Side-chain chemistry of a minibinder against a Catellatospora DivIVA domain-containing protein

The site on this DivIVA domain-containing protein from Catellatospora posed a mixed chemical problem. A largely helical surface of leucine, valine and alanine lay among arginines and acidic residues, so a partner had to cover nonpolar ground while accommodating charges of both signs. The binder was a 64-residue minibinder with two helices joined by a loop. All structures and binding effects described here were computed, and however plausible, they remain unmeasured predictions.

Target sequence, possibly one domain of the protein: MSPDFTVVLRGFDREEVDSLLAEFAEGRLSAEELTRVDLTVVLRGYDRVQVLEHLALLAATATAEPLAASRQQSFATVPFFAKGYDRAQVDALVARVAPVLAGGGGITADELERAAVDLARGGYDREQVDGWRAAVVRELRGRG

Starting binder sequence: MSKKRRKRLKRYLRKEYKKAKEAYPRAVELFDKLEKVAPISPEFRKRFLKSLEEDLKILDEALQ

Structure prediction before any mutation:
């Protein structure tokens, strides 16, 4: 999952970088928050330019993808012989999220991240719903 | 330190100096790209670039 950064004599603390990237991948950081992180320069850390290159790529990708994905309101369904996410449960989550995306109150990012969704035959494509959930969680955590 | 060891150290330091010189403009380019998609903390940009300038100063002095 994480890229292979070169370890150099003076570089960013490896645990700090790994934690930052994990939080971003889990949808807990926005692209803007990536630019505000204070990384420590230490002995035998990750190459600073390589880390910056990766952060720039993530920020560019996150800006293009999460907004489009977070606004998705329909998902492909799987064939009746396969299991996807229960359509009614996903539809209910989408309805709970829509007012919050419009600036209102409601479900929190933590609640959405933890929401259990049952599997059902002919349900929604799991990758699409997972992508939507991650994008909305990321957007809600990035609001300040 | 022997003359032979000093020469090897200087070759190493010249290679590191060249890499550090290339790193600065690359970092500026990356910050410019990043700023197009998110606001950059001026403090983060300043500290990052200053750390690269410090490496260049140290290497330049060691090569004198």
């Amino acid at each position: 999952m994480s890229p292979d950064f070169t370890v150099v004599l003076r570089g960013f603390d490896r645990e700090e970088v790994d934690s930052l990237l994990a939080e971003f991948a889990e949808g807990r950081l926005s692209a803007e928050e990536l630019t505000r992180v204070d990384l420590t320069v230490v002995l035998r850390g990750y190459d600073r330019v390589q880390v910056l290159e990766h952060l720039a790529l993530l920020a560019a990708t996150a800006t293009a993808e999460p907004l489009a994905a977070s606004r998705q309101q329909s998902f492909a369904t799987v064939p009746f012989f396969a299991k996807g996410y229960d359509r009614a449960q996903v539809d209910a989550l989408v309805a709970r999220v829509a007012p919050v995306l419009a600036g209102g109150g409601g479900i929190t990012a933590d609640e959405l991240e933890r929401a259990a969704v049952d599997l059902a035959r002919g349900g929604y494509d799991r990758e699409q719903v997972d992508g939507w959930r991650a994008a909305v969680v990321r957007e809600l955590r990035g609001r300040g | 330190m022997s003359k032979k060891r000093r020469k090897r150290l200087k070759r190493y330091l010249r290679k590191e100096y060249k890499k550090a010189k290339e790193a600065y403009p690359r970092a500026v380019e990356l910050f410019d790209k990043l700023e197009k998609v998110a606001p950059i903390s001026p403090e983060f940009r300043k500290r990052f670039l200053k750390s690269l300038e410090e490496d260049l100063k140290i290497l330049d002095e060691a090569l004198q």

In the starting model, the binder's first helix laid Leu30, Phe31, Leu34 and Val37 along the target helix spanning Leu52 to Ala60, while binder Arg26 paired with target Glu53. The loop's Pro39 and Ile40 met target Glu32 and Thr35. On the second helix, Phe48 rested against target Phe12, Arg48 and Leu52, Arg47 paired with target Asp38, and Asp55 with target Arg10 and Arg48. Each variant was made from, and compared with, the best design up to that point, called the working design.

For the L30I+A38N variant, binding to the target probably persisted unchanged. Binder Ile30 covered target Leu52 and Glu53 as leucine had, consistent with a swap between aliphatic side chains of equal size. Asn38 only grazed the surface around target Ala31 and Thr35, where alanine had made no steady contact, and binder Pro39 lost its hold on target Glu32. Neither mutation was kept.

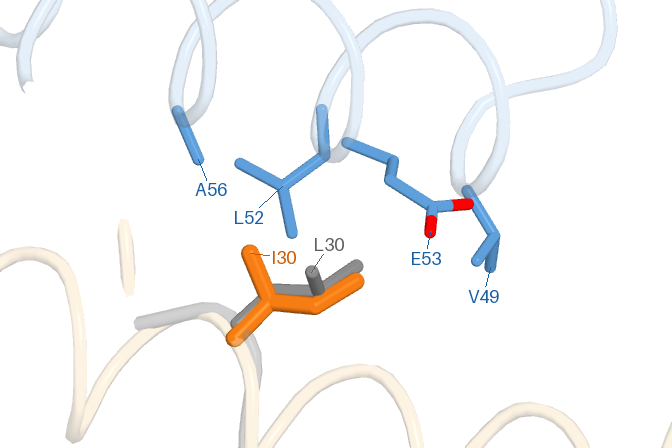
L30I beside target Val49, Leu52, Glu53 and Ala56, with the old side chain gray, the new one orange and target residues blue. Throughout, dashed lines are the polar contacts of just the one model drawn; a bond that most other predictions lack is treated as absent in the text.

Predicted affinity after F31Y stood below that of the working design. Binder Phe31 had rested on target Leu52, and the tyrosine variant could not be placed on the target with confidence. The added hydroxyl may have been hard to accommodate against a side chain that offers no hydrogen bond.

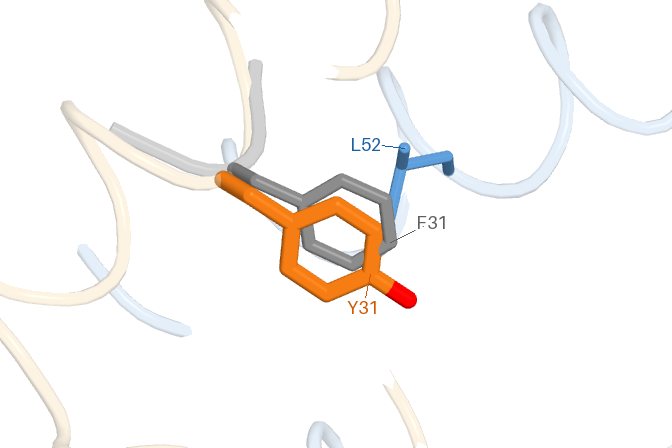
F31Y beside target Leu52.

Carrying L30W+L52I, the binder was predicted to bind worse than the working design. Its Leu30 had lain against target Leu52 and Glu53, whereas its own Leu52 had only brushed target Arg48. No reliable complex emerged. A bulky indole at the closer contact was the likelier cause, although this pair alone could not establish that.

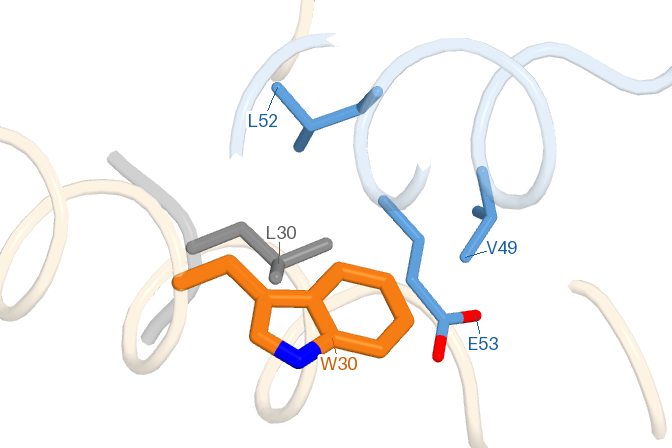
L30W beside target Val49, Leu52 and Glu53.

The D55H variant was judged, by prediction, an impaired binder. Binder Asp55 had formed salt bridges with target Arg10 and Arg48. Histidine, mostly neutral at physiological pH, cannot replace a carboxylate between two positive groups, which probably explains why the variant found no dependable position on the target.

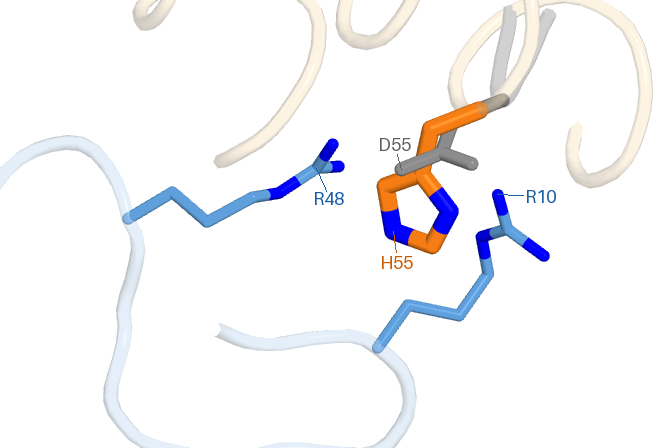
D55H beside target Arg10 and Arg48.

The modelled interface after Y12F+A38V was plausibly more stable. Binder position 12 made no steady target contact with either ring. In the loop, however, Val38 reached target Ala31 and Ala59, which alanine had not engaged. A small branched hydrocarbon suits such methyl-lined ground and offered the more visible explanation, though the two mutations were not tested separately. Both were carried into the working design.

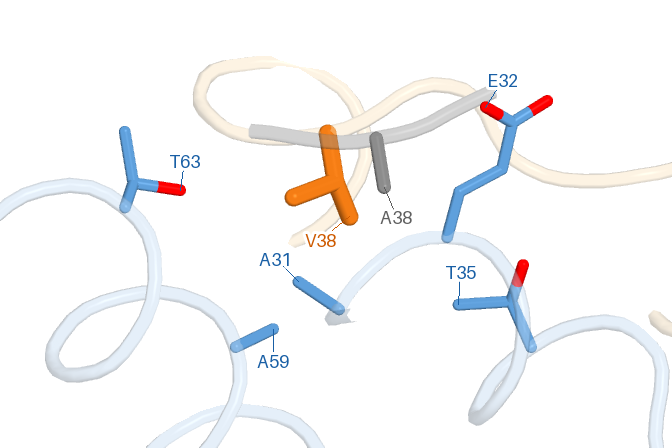
A38V among target Ala31, Glu32, Thr35, Ala59 and Thr63.

With A27K+V37R, binding probably deteriorated sharply. Binder Ala27 had been in slight contact with target Leu52, and Val37 with target Thr63. The variant yielded no trustworthy binding arrangement. Both mutations put long, charged side chains on the helix face turned toward a largely nonpolar surface, so crowding or burial of charge could have contributed at either position.

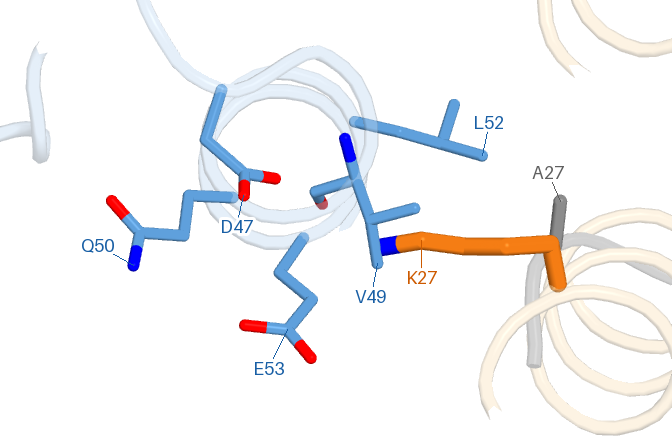
A27K near target Asp47, Val49, Gln50, Leu52 and Glu53, with the variant laid onto the earlier design's pose.

Computed affinity after A27I+P39N+L52W fell below that of the working design. The new side chains all found partners: binder Ile27 met target Val49, Trp52 lay on target Arg48 and Val49, and Asn39 hydrogen-bonded to target Glu32. Ala27 and Leu52 of the binder had scarcely engaged the target, but Pro39 had touched Glu32 and made a backbone hydrogen bond to target Thr35, which asparagine did not retain. Losing that bond and proline's rigidity may have outweighed the additions, but the contacts did not single out a cause.

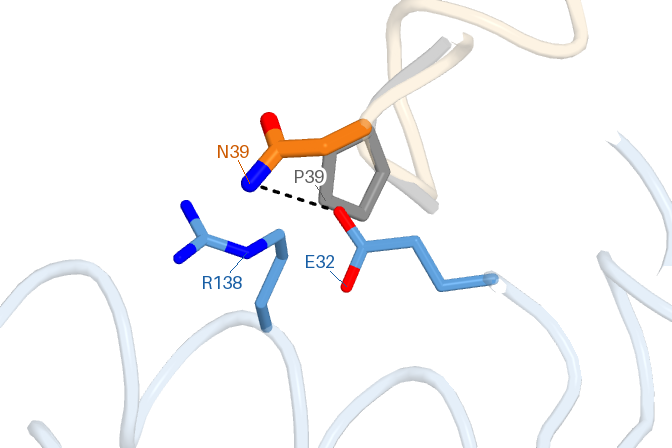
P39N beside target Glu32 and Arg138, with the old binder laid onto the new pose.

Carrying L34A+R47Q, the binder was expected to bind less well than the working design. Its Leu34 had covered target Thr35 and Ala56, and its Arg47 had formed a salt bridge with target Asp38. Alanine removed most of the nonpolar side chain and glutamine removed the charge. The modelled placement became uncertain, and either loss could have been responsible.

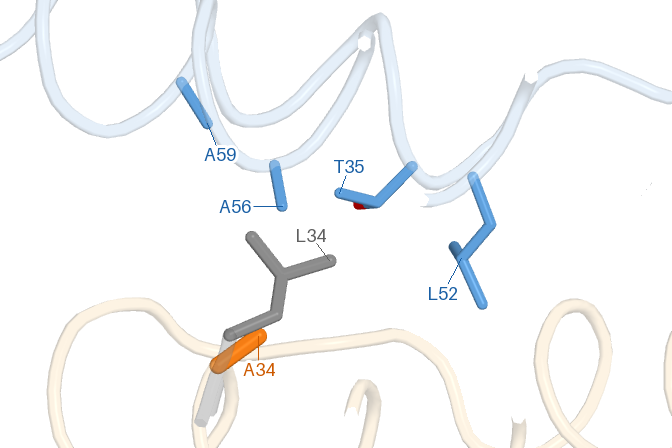
L34A near target Thr35, Leu52, Ala56 and Ala59, with the variant laid onto the earlier design's pose.

The computed verdict on I58D was an equivalent binder. Binder Ile58 had leaned on target Arg10, and aspartate formed a salt bridge with it instead. An exposed ion pair competes with water and may have been worth no more than the packing it replaced. Isoleucine stayed.

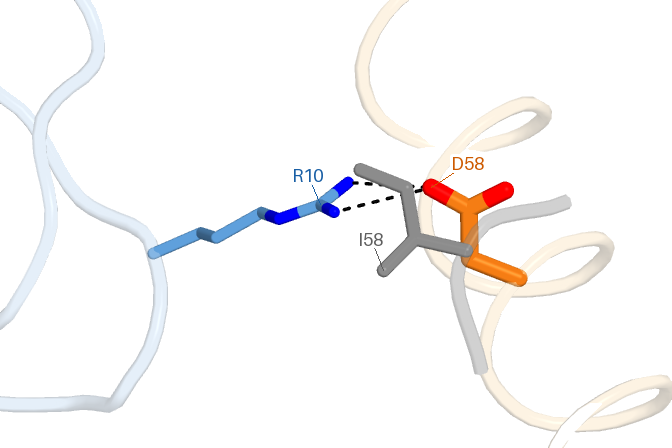
I58D beside target Arg10.

After L30Y+D55W, the predicted interface was much less stable. Binder Leu30 had fitted against target Leu52 and Glu53, and Asp55 had bridged target Arg10 and Arg48. The variant had no convincing bound arrangement. It combined a larger ring at position 30 with removal of the carboxylate at 55, echoing two earlier unfavorable variants, though the share of each was unknown.

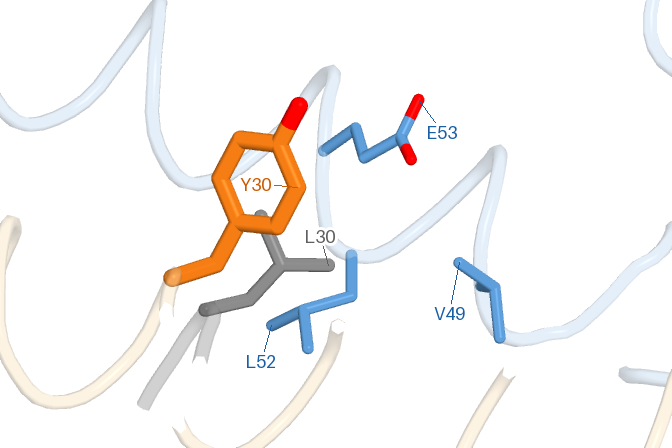
L30Y beside target Val49, Leu52 and Glu53.

For the I58M variant, predicted binding remained about the same. Methionine only skimmed target Arg10, where the binder's isoleucine had packed against it. Together with the aspartate result, this suggested that position 58 was a permissive edge of the interface. The mutation was not adopted.

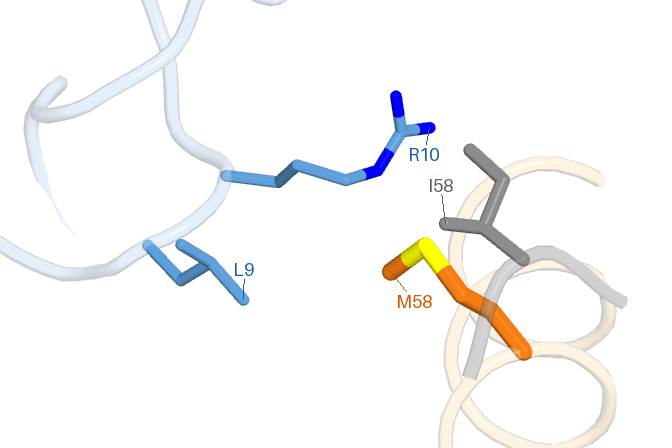
I58M beside target Leu9 and Arg10.

Predicted affinity after A23E+L30G+V38E stood far below that of the working design. Binder Ala23 had grazed target Val49, Leu30 had covered target Leu52 and Glu53, and Val38 had sat on target Ala31 and Ala59. No secure placement was found. Glycine removes a side chain and tends to weaken a helix, while the glutamates brought charge to nonpolar spots, one of them near target Glu32. Any of these could have mattered.

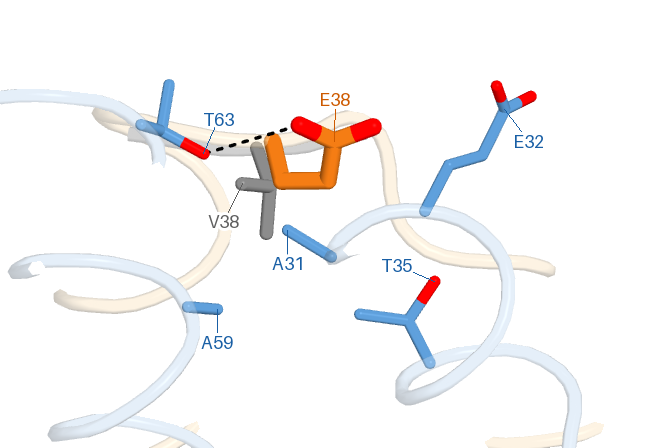
V38E among target Ala31, Glu32, Thr35, Ala59 and Thr63.

Carrying D55H, now alongside Y12F+A38V, the binder was again predicted to bind worse than the working design. Binder Asp55 had still been paired with target Arg10 and Arg48, and with histidine the complex was once more poorly defined. The same result in two backgrounds strengthened the inference that this position needed a negative charge.

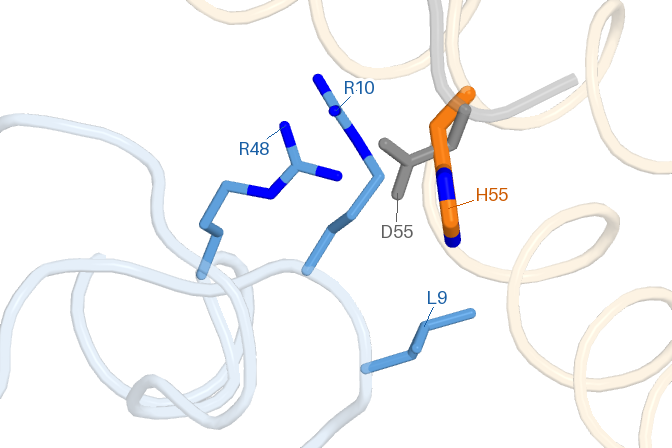
D55H beside target Leu9, Arg10 and Arg48.

The I40K variant was classed as a weaker binder in the predictions. Ile40 in the binder's loop had rested on target Thr35, and the lysine variant could not be positioned reliably. A branched hydrocarbon can cover threonine's methyl group, whereas a flexible chain with a charged tip probably did so less well.

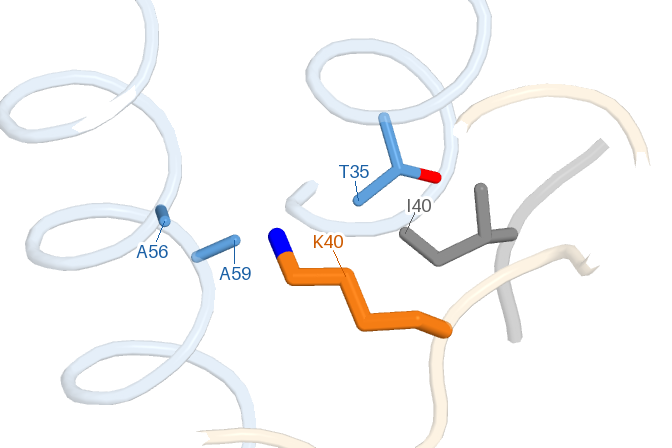
I40K near target Thr35, Ala56 and Ala59.

The modelled interface after L52I was plausibly as stable as before. Leucine and isoleucine at this binder position both made only glancing contact with target Arg48, and leucine was retained. Although the background now differed, this neutral result pointed to tryptophan as the likely liability in L30W+L52I.

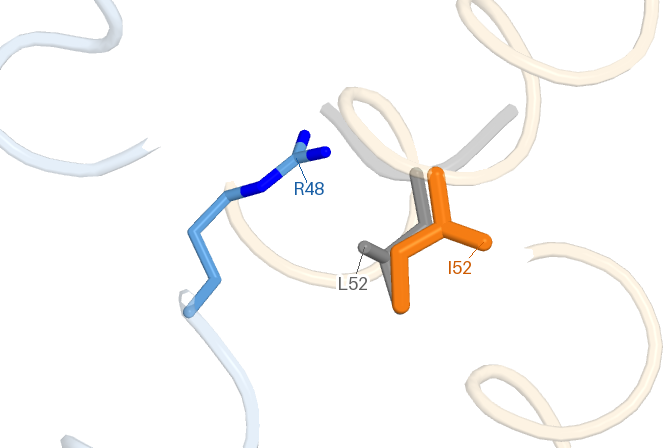
L52I beside target Arg48.

For the L30F variant, binding probably deteriorated. The fit of binder Leu30 against target Leu52 and Glu53 gave way to an uncertain complex. Here an aromatic residue at position 30 was tested alone, and since phenylalanine is also hydrophobic, size or shape was the likely problem. Of the replacements tried there, only isoleucine had appeared in a variant that held level.

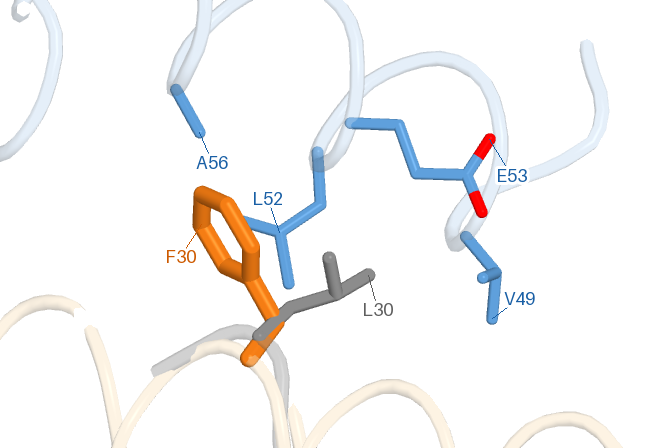
L30F near target Val49, Leu52, Glu53 and Ala56, with the variant laid onto the earlier design's pose.

Computed affinity after K3R+K10R+K50E stood above that of the working design. None of these binder positions touched the target steadily before or after, so contacts did not explain the gain. A lower net positive charge or altered helix stability might have contributed, but no mutation could be credited individually. All three were carried forward.

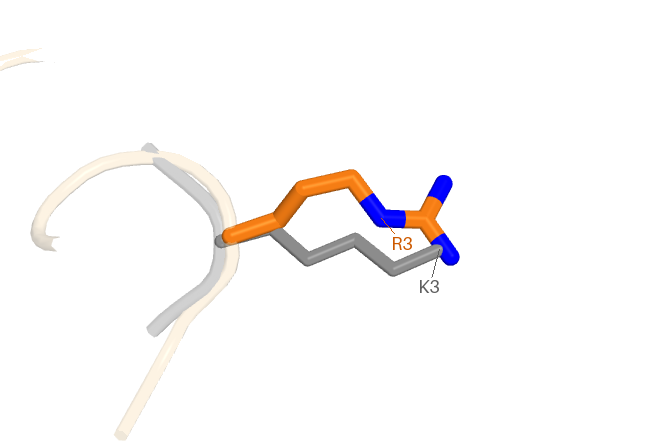
K3R, with the old binder laid onto the new pose and no target residue close enough to be drawn.

Carrying L34F, the binder was predicted to bind far better than the working design. Its Leu34 had reached target Thr35 and Ala56, and phenylalanine kept those contacts while extending to target Leu52, Leu55 and Ala59. The small alanines apparently left room for a broad ring to reach the leucines. Nearby, binder Val37 settled on target Thr63, and Ser41 gained packing and a backbone hydrogen bond with target Thr35. Binder Pro39 gave up its own bond to Thr35, and Val38 left target Ala59. This single mutation entered the working design.

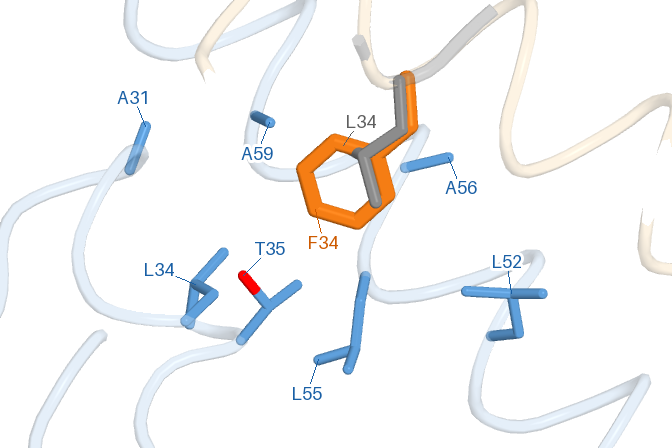
L34F among target Ala31, Leu34, Thr35, Leu52, Leu55, Ala56 and Ala59.

The predicted verdict on P25D+F34L+V38A was a severely impaired binder. Binder position 25 had no steady target contact with either residue. Back as leucine, position 34 held only target Ala56, and Ala38 merely brushed target Ala59 and Thr63, where valine had been lying on target Ala31 and Glu32. Binder Ser41 also lost target Thr35, and Val37 lost target Ala59, while binder Leu52 gained contact with target Arg48. The decline agreed with the isolated benefit of Phe34, although the other mutations may have added to it.

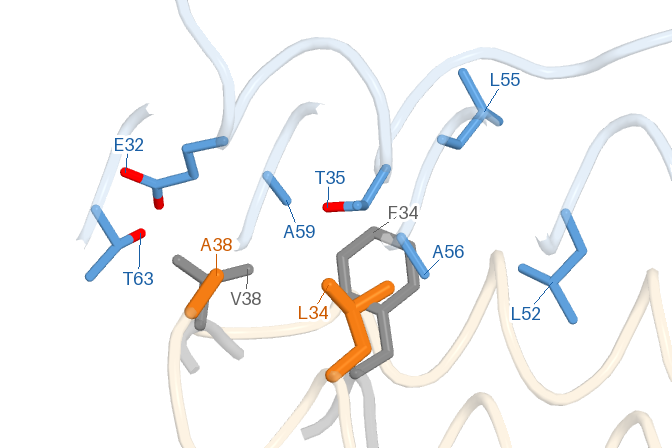
F34L+V38A among target Glu32, Thr35, Leu52, Leu55, Ala56, Ala59 and Thr63.

The best design overall carried K3R+K10R+Y12F+L34F+A38V+K50E. It had a confidently modelled interface and was predicted to bind far better than the starting binder.

Final binder sequence: MSRKRRKRLRRFLRKEYKKAKEAYPRAVELFDKFEKVVPISPEFRKRFLESLEEDLKILDEALQ

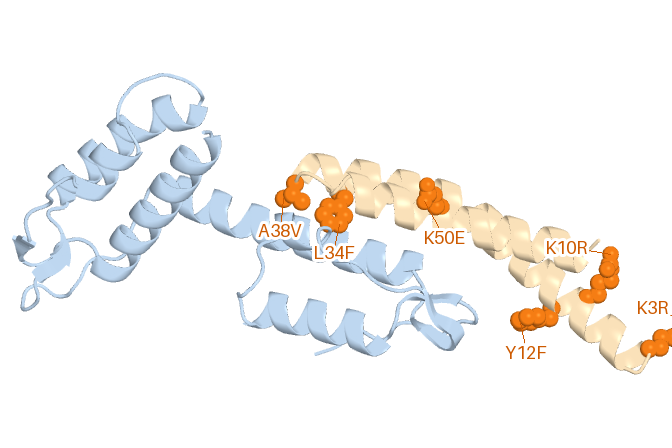
The whole final complex, with the target pale blue, the binder pale orange and side chains that differ from the start as orange spheres.

For this target, the predictions favored a nonpolar core with side chains sized to each position. The clearest preference was for phenylalanine at binder position 34, spanning target Thr35, Leu52, Leu55, Ala56 and Ala59. Beside it they favored a leucine-sized aliphatic residue at 30, phenylalanine at 31, isoleucine at 40 and, less certainly, valine at 38. Around that core they favored aspartate at binder position 55, facing target Arg10 and Arg48. The final model also had binder Phe48 against target Phe12 and Leu52, and salt bridges from binder Arg26, Arg47 and Glu54 to target Glu53, Asp38 and Arg10 respectively, though none was tested alone. Binder position 58 tolerated varied chemistry, and 52 accepted isoleucine. The predictions argued against aromatic rings at 30, a hydroxyl on the ring at 31, lysine at 40 and loss of the acid at 55. On evidence from combined mutations only, they also disfavored charges at 27, 37 or 38 and very small residues at 30 or 34.